Our target is a YokE-like PH domain-containing protein from Mycoplasma.

Here is its sequence: MKTKQQIINDLKTNLSDHIDLIDKKEFESLVKFFFDNEEIVELLVVGIENQAWLITLTNQRIFFVKKHNLYNNIIQQYGLEQLKDLRLSSLADQANLTFILNNDQTIRAEEISLNQAQSLAKKIARAHISWMSEINNKVIKPK

And here is the starting nanobody, numbered straight along the chain: EVQLVESGGGVVQPGGSLRLSCVASRIIVEFSLMAWYRQTPGNQRDWLATISILGRTDYADSVKGRFTVSRDNAKNTVYLQMNSLRPEDTALYYCRDEDYGYWGQGTLVTVSS

Computed backbone of the complex, before any changes:
């Protein structure tokens, strides 16, 4: 299990190519509010409605992060239990991932390679199963 | 080219069980919305069940509680477990890739005493 400082150091390494997309200091501060057992599973830059967003997948949530101004980000977050379904489609060497939320709201992530989309989809599916199992055990068998 | 090959059909008595298989080639079942349909003579193909990337399953009311869709990603195979079979379940059963619309050739299930 990584410490929050190790997560921040991993972010610095992965965000070096994305420094213009998000406010680094605000995003690092977001990591400080992760739950005690929450870890980053994947980071991926995608297109949503023709704007660049950073997807951050954890073992508990998915974040969509976009730079708002020089010092702030727009952050949308969803618990993995709020994810109803996931669809993958491709055209040539580009792929789309469509997130379907429990309220039937959709978020379509575009401008990703097929390999990136498959890798992310697999990681989401694994995290989702594990998280749903953890939540159900706490509710059904509290001891 | 994409191929979906169903198998496991046969003749079974009412109340019996069968498991159908759909082996896919040139698509990856793990990343596809996969479905089962059935067709009786002279009728349209009726949707029965789907399984998604997240493993979410959905069922038609007529088979809910009796049929279970599942998959084995390592074998690139989708299954339909059919329990408590009834004469009205007699049909040609198809698997389908819902993302691109590919159909298998079907496997025949006959429920008869």
């Amino acid at each position: 299990m990584k410490t929050k400082q190790q997560i921040i150091n991993d972010l610095k390494t992965n965000l070096s190519d994305h420094i213009d997309l998000i406010d680094k200091k605000e995003f690092e501060s977001l990591v400080k509010f992760f739950f005690d057992n929450e870890e980053i599973v994947e980071l991926l830059v995608v297109g949503i409605e023709n704007q660049a967003w950073l997807i951050t997948l954890t073992n508990q949530r998915i974040f969509f992060v976009k730079k708002h101004n020089l010092y702030n980000n727009i952050i949308q977050q969803y618990g993995l239990e709020q994810l109803k379904d996931l669809r993958l489609s491709s055209l040539a060497d580009q792929a789309n991932l469509t997130f379907i939320l429990n309220n039937d709201q959709t978020i379509r992530a575009e401008e990703i390679s097929l390999n990136q989309a498959q890798s992310l989809a697999k990681k989401i599916a694994r995290a989702h199963i594990s998280w749903m199992s953890e939540i159900n055990n706490k509710v059904i068998k509290p001891k | 080219e994409v191929q979906l090959v169903e198998s496991g059909g046969g003749v079974v008595q009412p109340g019996g069980s069968l498991r159908l298989s759909c082996v896919a080639s040139r698509i990856i079942v793990e990343f596809s919305l996969m479905a089962w349909y059935r067709q009786t003579p002279g009728n349209q193909r009726d949707w029965l069940a789907t399984i998604s990337i997240l493993g979410r399953t959905d069922y038609a009311d007529s088979v809910k509680g009796r049929f279970t869709v599942s998959r084995d990603n390592a074998k690139n195979t989708v299954y339909l477990q059919m329990n408590s079979l009834r004469p009205e379940d007699t049909a040609l059963y198809y698997c389908r890739d819902e993302d691109y619309g590919y159909w298998g050739q079907g496997t025949l299930v006959t429920v008869s005493s």

Every structure and binding outcome we discuss is a computational prediction, and none has been measured in an assay.

We begin with Ser52→His, Ile53→Trp and Leu54→Phe, all in the binder's CDR2 loop, and the prediction is a far looser binder than the start. Originally, Ser52 hydrogen bonds to target Asp85, Ile53 lies along the target strand from Leu86 to Leu88, and Leu54 sits between that strand and a helix. With all three enlarged, the binder can no longer be placed reliably. Crowding is plausible, but we cannot blame any one ring. The starting sequence remains our working design.

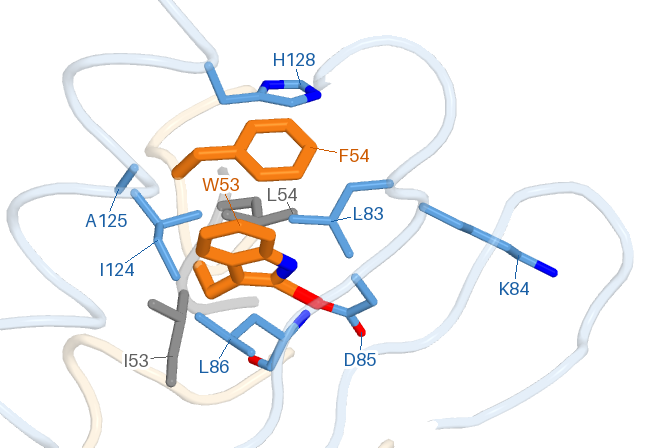
Ile53→Trp and Leu54→Phe are shown with old side chains in gray, new ones in orange, and target residues, including Asp85, Leu86 and His128, in blue. Each close-up shows one of several predicted models, with close polar atoms joined by dashes; the text goes by what most predictions agree on, which may be fewer bonds.

With Ile28→Leu, Leu54→Tyr and Tyr100→Phe in place, the binder is predicted to fall far short of the working design. Ile28 in CDR1 only grazes target Gln118, whereas Tyr100 in CDR3 hydrogen bonds to target Ser90. The mutant gives up a hydroxyl at 100 and brings a bulky ring to the largely nonpolar site around 54. It has no dependable bound structure, so we cannot separate these effects.

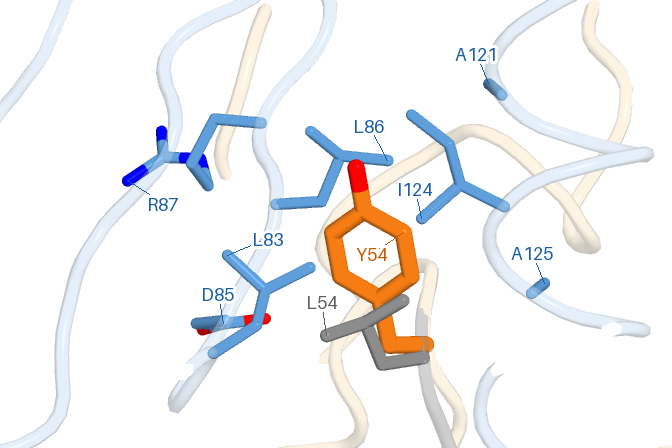
Leu54→Tyr is overlaid on the earlier pose, near target Leu83, Leu86 and Ala125.

Introduced on its own, Gly55→Phe improves predicted binding. Glycine at this CDR2 position makes no lasting contact, while phenylalanine rests against Ile129 on the target helix, probably burying some exposed hydrophobic surface. A salt bridge also appears between binder Glu30 and target Lys122. We carry Phe55 forward in the working design.

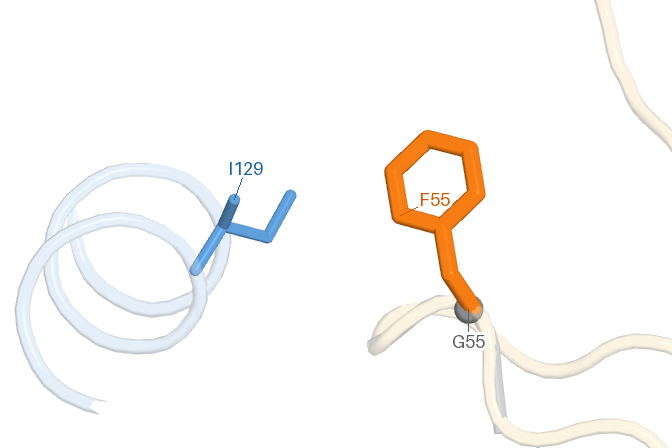
Gly55→Phe is shown beside target Ile129.

Next comes Leu54→Tyr alone, and this mutant is expected to bind much more loosely than the working design. Leucine nestles among target Leu83, Asp85, Leu86, Ala125 and His128, and with tyrosine no convincing complex forms. Here a single mutation is responsible. The likely explanation is that this pocket cannot accommodate a long, rigid ring with a polar tip.

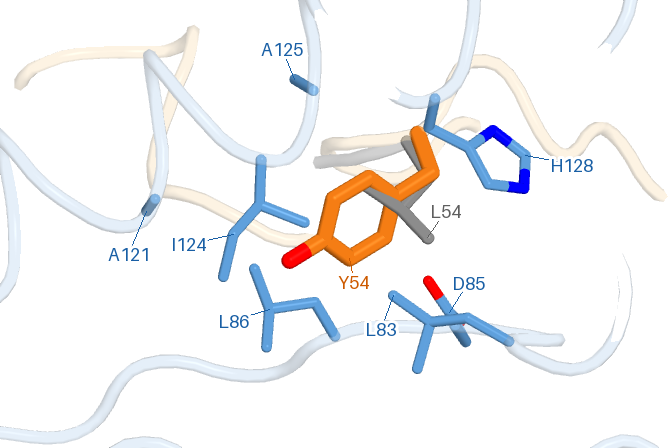
Leu54→Tyr is superimposed on the earlier pose, with target Leu86, Ala125 and His128 around it.

With Ile53→Leu, the modelled binder underperforms the working design. Isoleucine touches target Leu86 and Arg87; leucine keeps Leu86 but trades Arg87 for Ala121 on the helix. Farther away, binder Tyr100 loses a hydrogen bond to target Ser90. These side chains are isomers, so shape seems to matter: branching close to the backbone may fit the strand better. We keep isoleucine.

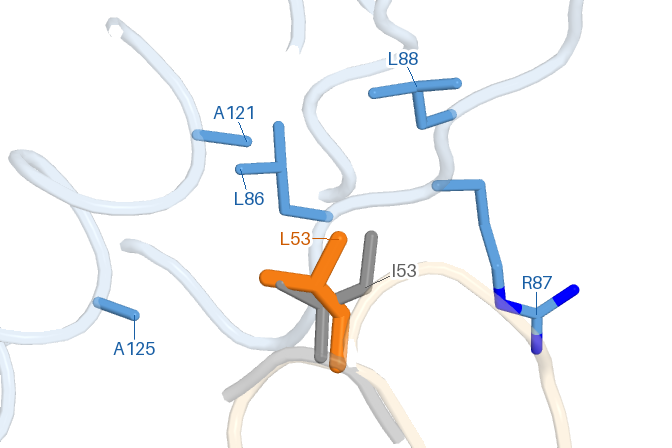
Ile53→Leu appears with target Leu86, Arg87 and Ala121.

Together, Ile28→Met, Ser52→Leu and Ile53→Asn severely impair predicted binding. The binder's position becomes uncertain, so we have only the old contacts to reason from. Leucine cannot replace serine's side-chain hydrogen bond to target Asp85, and asparagine puts a polar amide where isoleucine meets target Leu86. Either could be costly, and we cannot exclude a contribution from position 28.

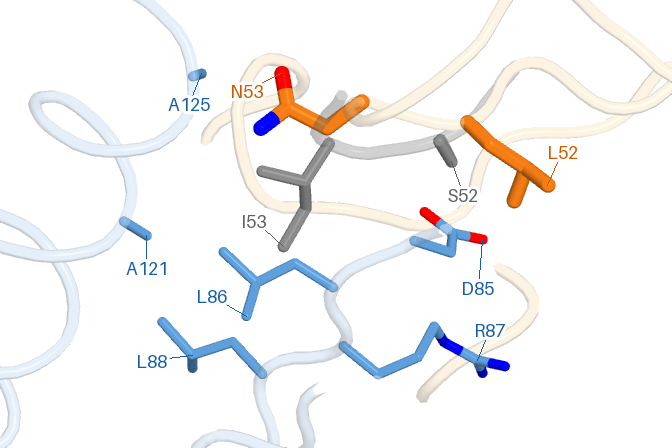
Ile53→Asn and Ser52→Leu are laid over the earlier pose, alongside target Asp85, Leu86 and Arg87.

For Leu54→Asp with Asp99→Val, the prediction is much looser binding, with no trustworthy arrangement of the two proteins. Aspartate at 54 would bring a negative charge into a mostly hydrophobic pocket, close to the target's own Asp85. Meanwhile, valine in CDR3 cannot make the salt bridge that Asp99 forms with target Arg87. Both look unfavorable, though this mutant cannot tell us their shares.

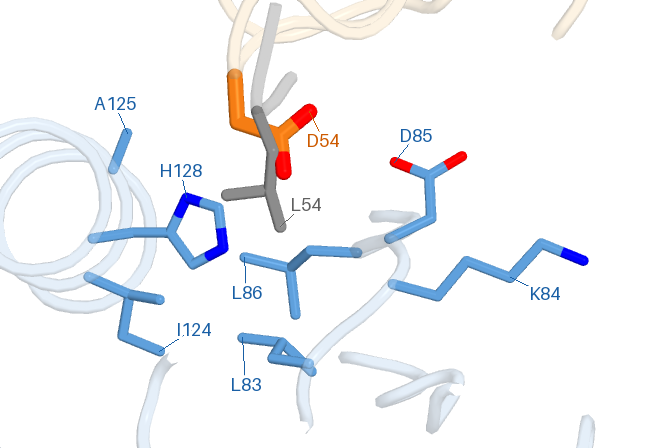
Leu54→Asp is mapped onto the earlier pose, among target Leu83, Asp85 and Leu86.

With just Leu54→Ser, the binder is predicted to trail the working design by a wide margin, and it finds no clear seat on the target. Serine is small and polar, and presumably leaves unfilled the space that leucine occupies between target Leu86 and Ala125. Put this beside the tyrosine result, and position 54 appears to need a nonpolar side chain of intermediate size.

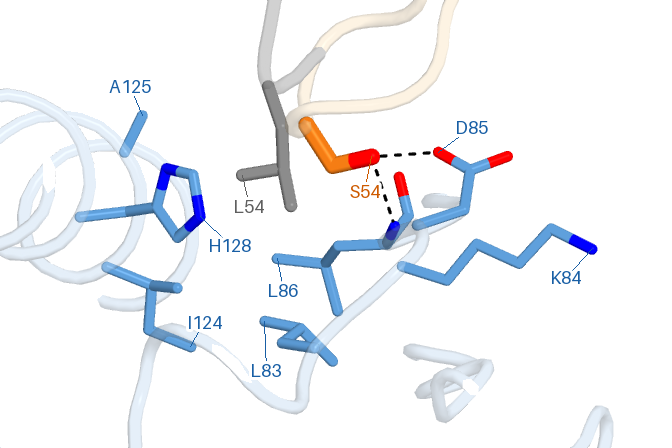
Leu54→Ser is shown with target Leu83, Leu86, Ala125 and His128.

Introducing Ser52→Asn and Leu54→Ile strengthens computed binding. Asparagine keeps the hydrogen bond to target Asp85, leans against that residue, and also reaches the backbone of target Lys84. Isoleucine holds the same pocket as leucine, apart from the Asp85 contact.

The neighbors adjust as well. Binder Arg56 loses its close approach to the like charge of target Lys84, hydrogen bonds to target Asn102 and the Leu83 backbone, and settles against target His128. Binder Tyr100 gives up its hydrogen bonding to target Ser90. The richer polar network around CDR2 may explain the gain, but neither mutation is isolated. Both join the working design.

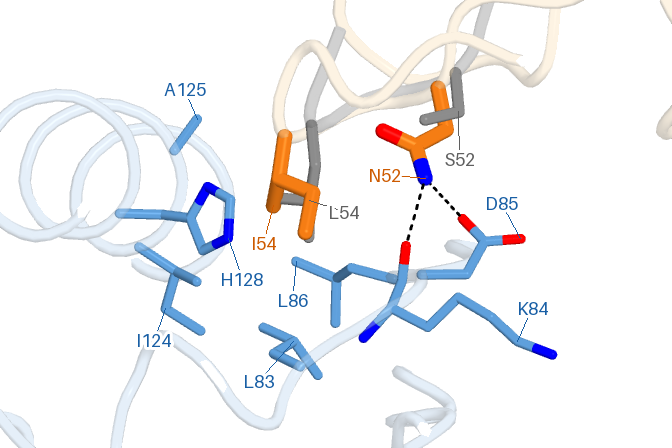
Leu54→Ile and Ser52→Asn are drawn with target Lys84, Asp85, Leu86 and His128.

Now take Ile53→Val, Ile54→Leu and Phe55→Leu: the expected result is a looser binder. Valine keeps target Leu86 but no longer reaches Arg87. Leu54 fills the familiar pocket and Leu55 still meets target Ile129, while binder Arg56 slips off target His128. Every mutation preserves hydrophobic character, so the smaller side chains at 53 and 55 may simply cover less of the target.

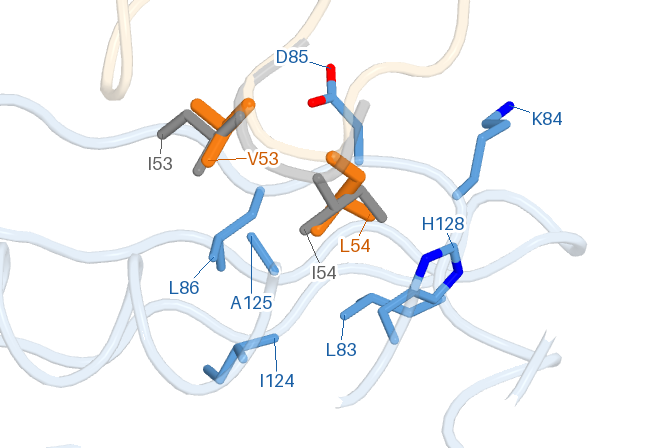
Ile54→Leu and Ile53→Val appear near target Leu83, Leu86 and Ala125.

With Asn52→Ser, Phe55→Gly and Arg56→Thr, the modelled binder falls far behind the working design. Serine now only brushes target Asp85, and glycine leaves target Ile129 uncovered. Threonine hydrogen bonds to the backbone of target Lys84 but lacks arginine's reach to Asn102 and His128. Binder Ile54 picks up contact with Asp85, yet an occupied pocket seems insufficient when the surrounding contacts are stripped away.

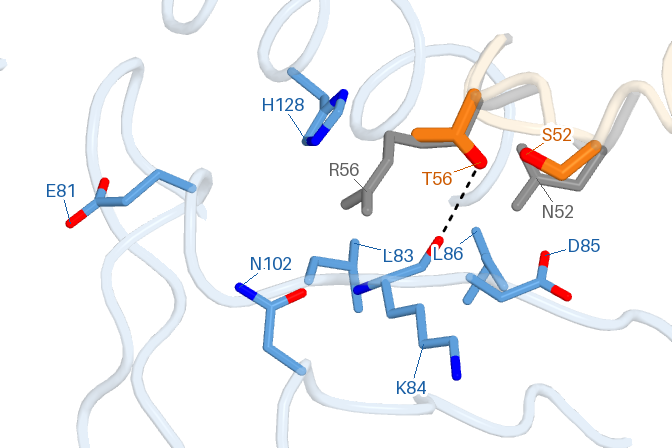
Arg56→Thr and Asn52→Ser are shown with target Lys84, Asp85, Asn102 and His128.

Brought in together, Leu33→Phe, Asn52→Arg and Arg56→Glu sharply weaken predicted binding, leaving no reliable complex to inspect. In the working design, Leu33 in CDR1 touches target Arg87, and Asn52 makes short-range hydrogen bonds at target Lys84 and Asp85. Arginine near Asp85 and glutamate near Lys84 sound complementary, but opposite charges help only if the geometry fits. Arginine may be too long here, though either of the other mutations could also be responsible.

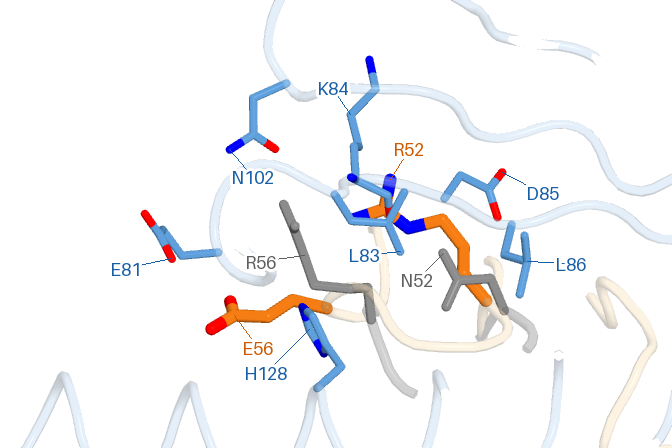
Arg56→Glu and Asn52→Arg are placed on the earlier pose, beside target Glu81, Lys84 and Asp85.

The mutant combining Phe31→Tyr, Ile53→Leu and Phe55→Asn is computed to be far looser, and its docking is unresolved. Phe31 in CDR1 normally lies against target Leu88, Gln118 and Ala121, where an added hydroxyl may be awkward. Asparagine is a poor chemical match for target Ile129. We have already seen leucine at 53 hurt on its own, so several penalties may be adding up.

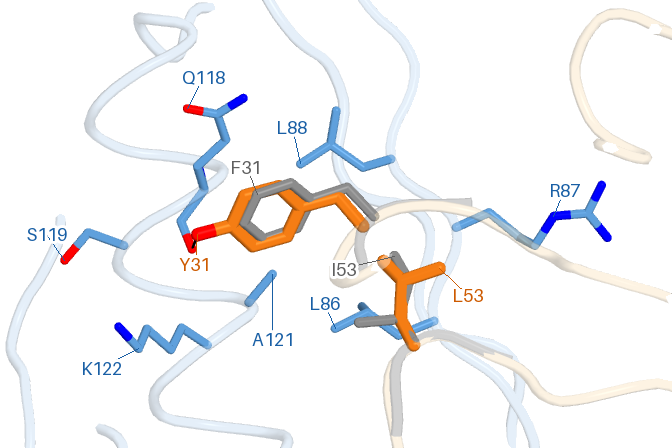
Phe31→Tyr and Ile53→Leu are drawn with target Leu86, Leu88, Gln118 and Ala121.

With Glu98→Tyr in CDR3, the binder is expected to underperform the working design. Neither side chain makes a persistent contact with the target, so the contacts do not explain this result.

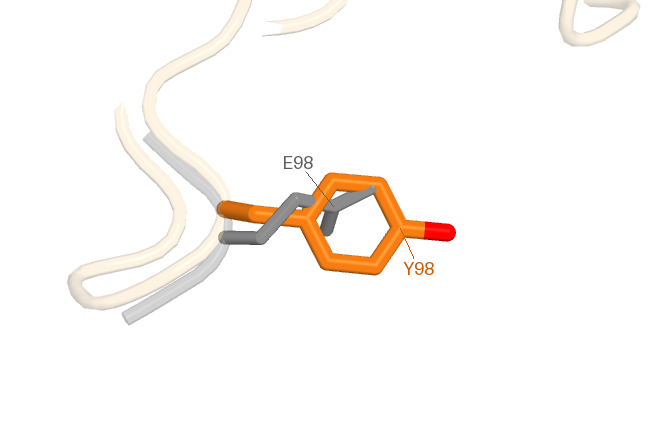
Glu98→Tyr is shown with no target residue near enough to draw.

When we introduce Asn52→Arg, Ile54→Leu and Glu98→Trp, predicted binding drops steeply, and no well-defined pose emerges. Leucine at 54 is tolerated in earlier designs, which points suspicion elsewhere. Arginine again displaces the compact amide at target Lys84 and Asp85, and position 98, though out of steady contact, again receives an aromatic ring. We cannot say which matters more.

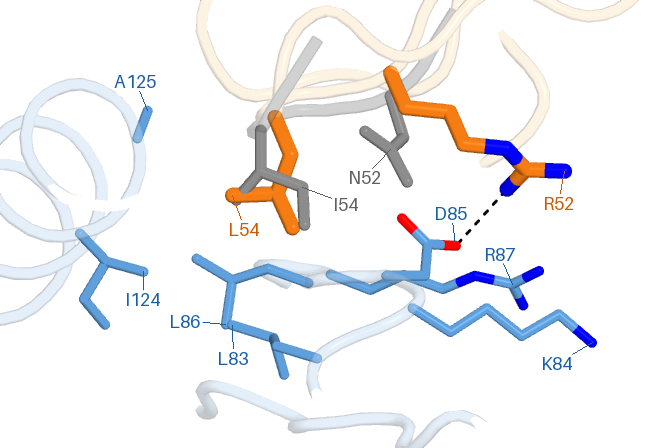
Ile54→Leu and Asn52→Arg are overlaid on the earlier pose, near target Lys84, Asp85 and Leu86.

For Phe31→Leu with Tyr100→Leu, the prediction is looser binding. Leu31 touches target Gln118 and Lys122 but loses the ring's contacts with Leu88 and Ala121. Leu100 gives up tyrosine's faint contact with the target strand from Leu88 to Ser90. In CDR2, Ile54 exchanges target Ala125 for Lys84 and Asp85, and Arg56 leaves target His128. Perhaps the phenyl ring helps seat the binder across strand and helix, but the two mutations are not separated.

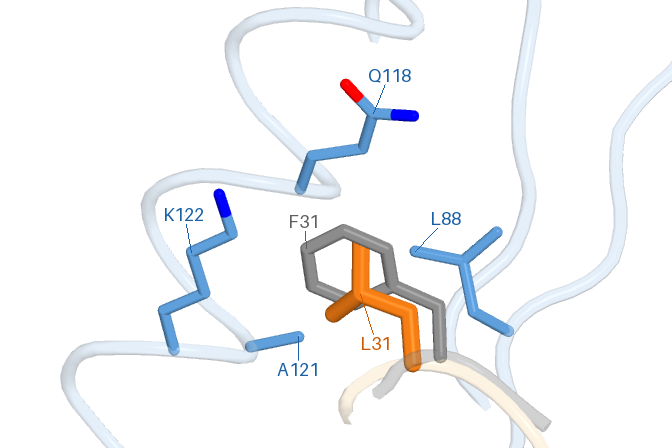
Phe31→Leu appears with target Leu88, Gln118, Ala121 and Lys122.

With Ile28→Asp, Leu33→Thr and Arg56→Asn in place, the binder is predicted to outbind the working design. Asp28 loses isoleucine's glancing contact with target Gln118, and Thr33 only skims target Asp85 and Arg87, where leucine rests against Arg87. Asn56 replaces arginine's wider network with a hydrogen bond to the target's Lys84 backbone, and binder Ile54 gains contact with Asp85. The contacts alone do not readily explain the gain. Removing positive charge near Lys84 might help, but no single mutation can take the credit. We keep all three.

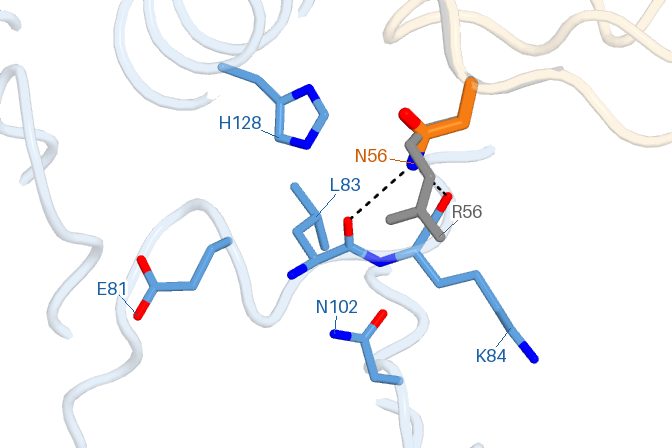
Arg56→Asn is shown with target Leu83, Lys84, Asn102 and His128.

That gives us the best design overall, carrying Ile28→Asp, Leu33→Thr, Ser52→Asn, Leu54→Ile, Gly55→Phe and Arg56→Asn. It is predicted to bind far better than the start, with moderate confidence in the modelled interface.

Here is its sequence: EVQLVESGGGVVQPGGSLRLSCVASRIDVEFSTMAWYRQTPGNQRDWLATINIIFNTDYADSVKGRFTVSRDNAKNTVYLQMNSLRPEDTALYYCRDEDYGYWGQGTLVTVSS

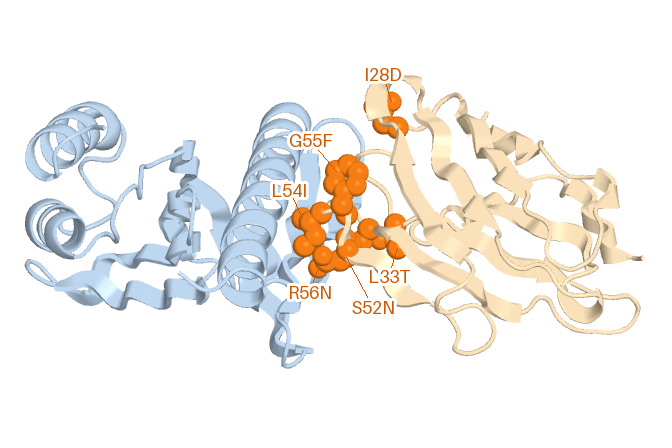
The whole final complex shows the target in pale blue and the binder in pale orange, with side chains that differ from the start as orange spheres.

So what does this target want from a binder? The predictions favor a hydrophobic CDR2 tip that spans the target's strand and helix. Binder position 54 needs a medium aliphatic side chain, isoleucine or leucine, among target Leu83, Leu86, Ala125 and His128. Isoleucine is preferred at 53, against target Leu86 and Arg87, and phenylalanine at 55, over target Ile129. On either side, compact hydrogen-bonding residues do well, with asparagines at 52 and 56 engaging the target's Lys84 backbone and Asn52 also holding Asp85. In CDR1, the favored design keeps Phe31 between target Leu88 and the helix, with Glu30 against target Lys122.

Above all, the predictions argue against a bulky ring or a small polar residue at 54. They also disfavor leucine at 53 and tyrosine at 98. More tentatively, because the evidence comes from combined mutations, they discourage large side chains at 52 and replacing the phenylalanine at either 31 or 55.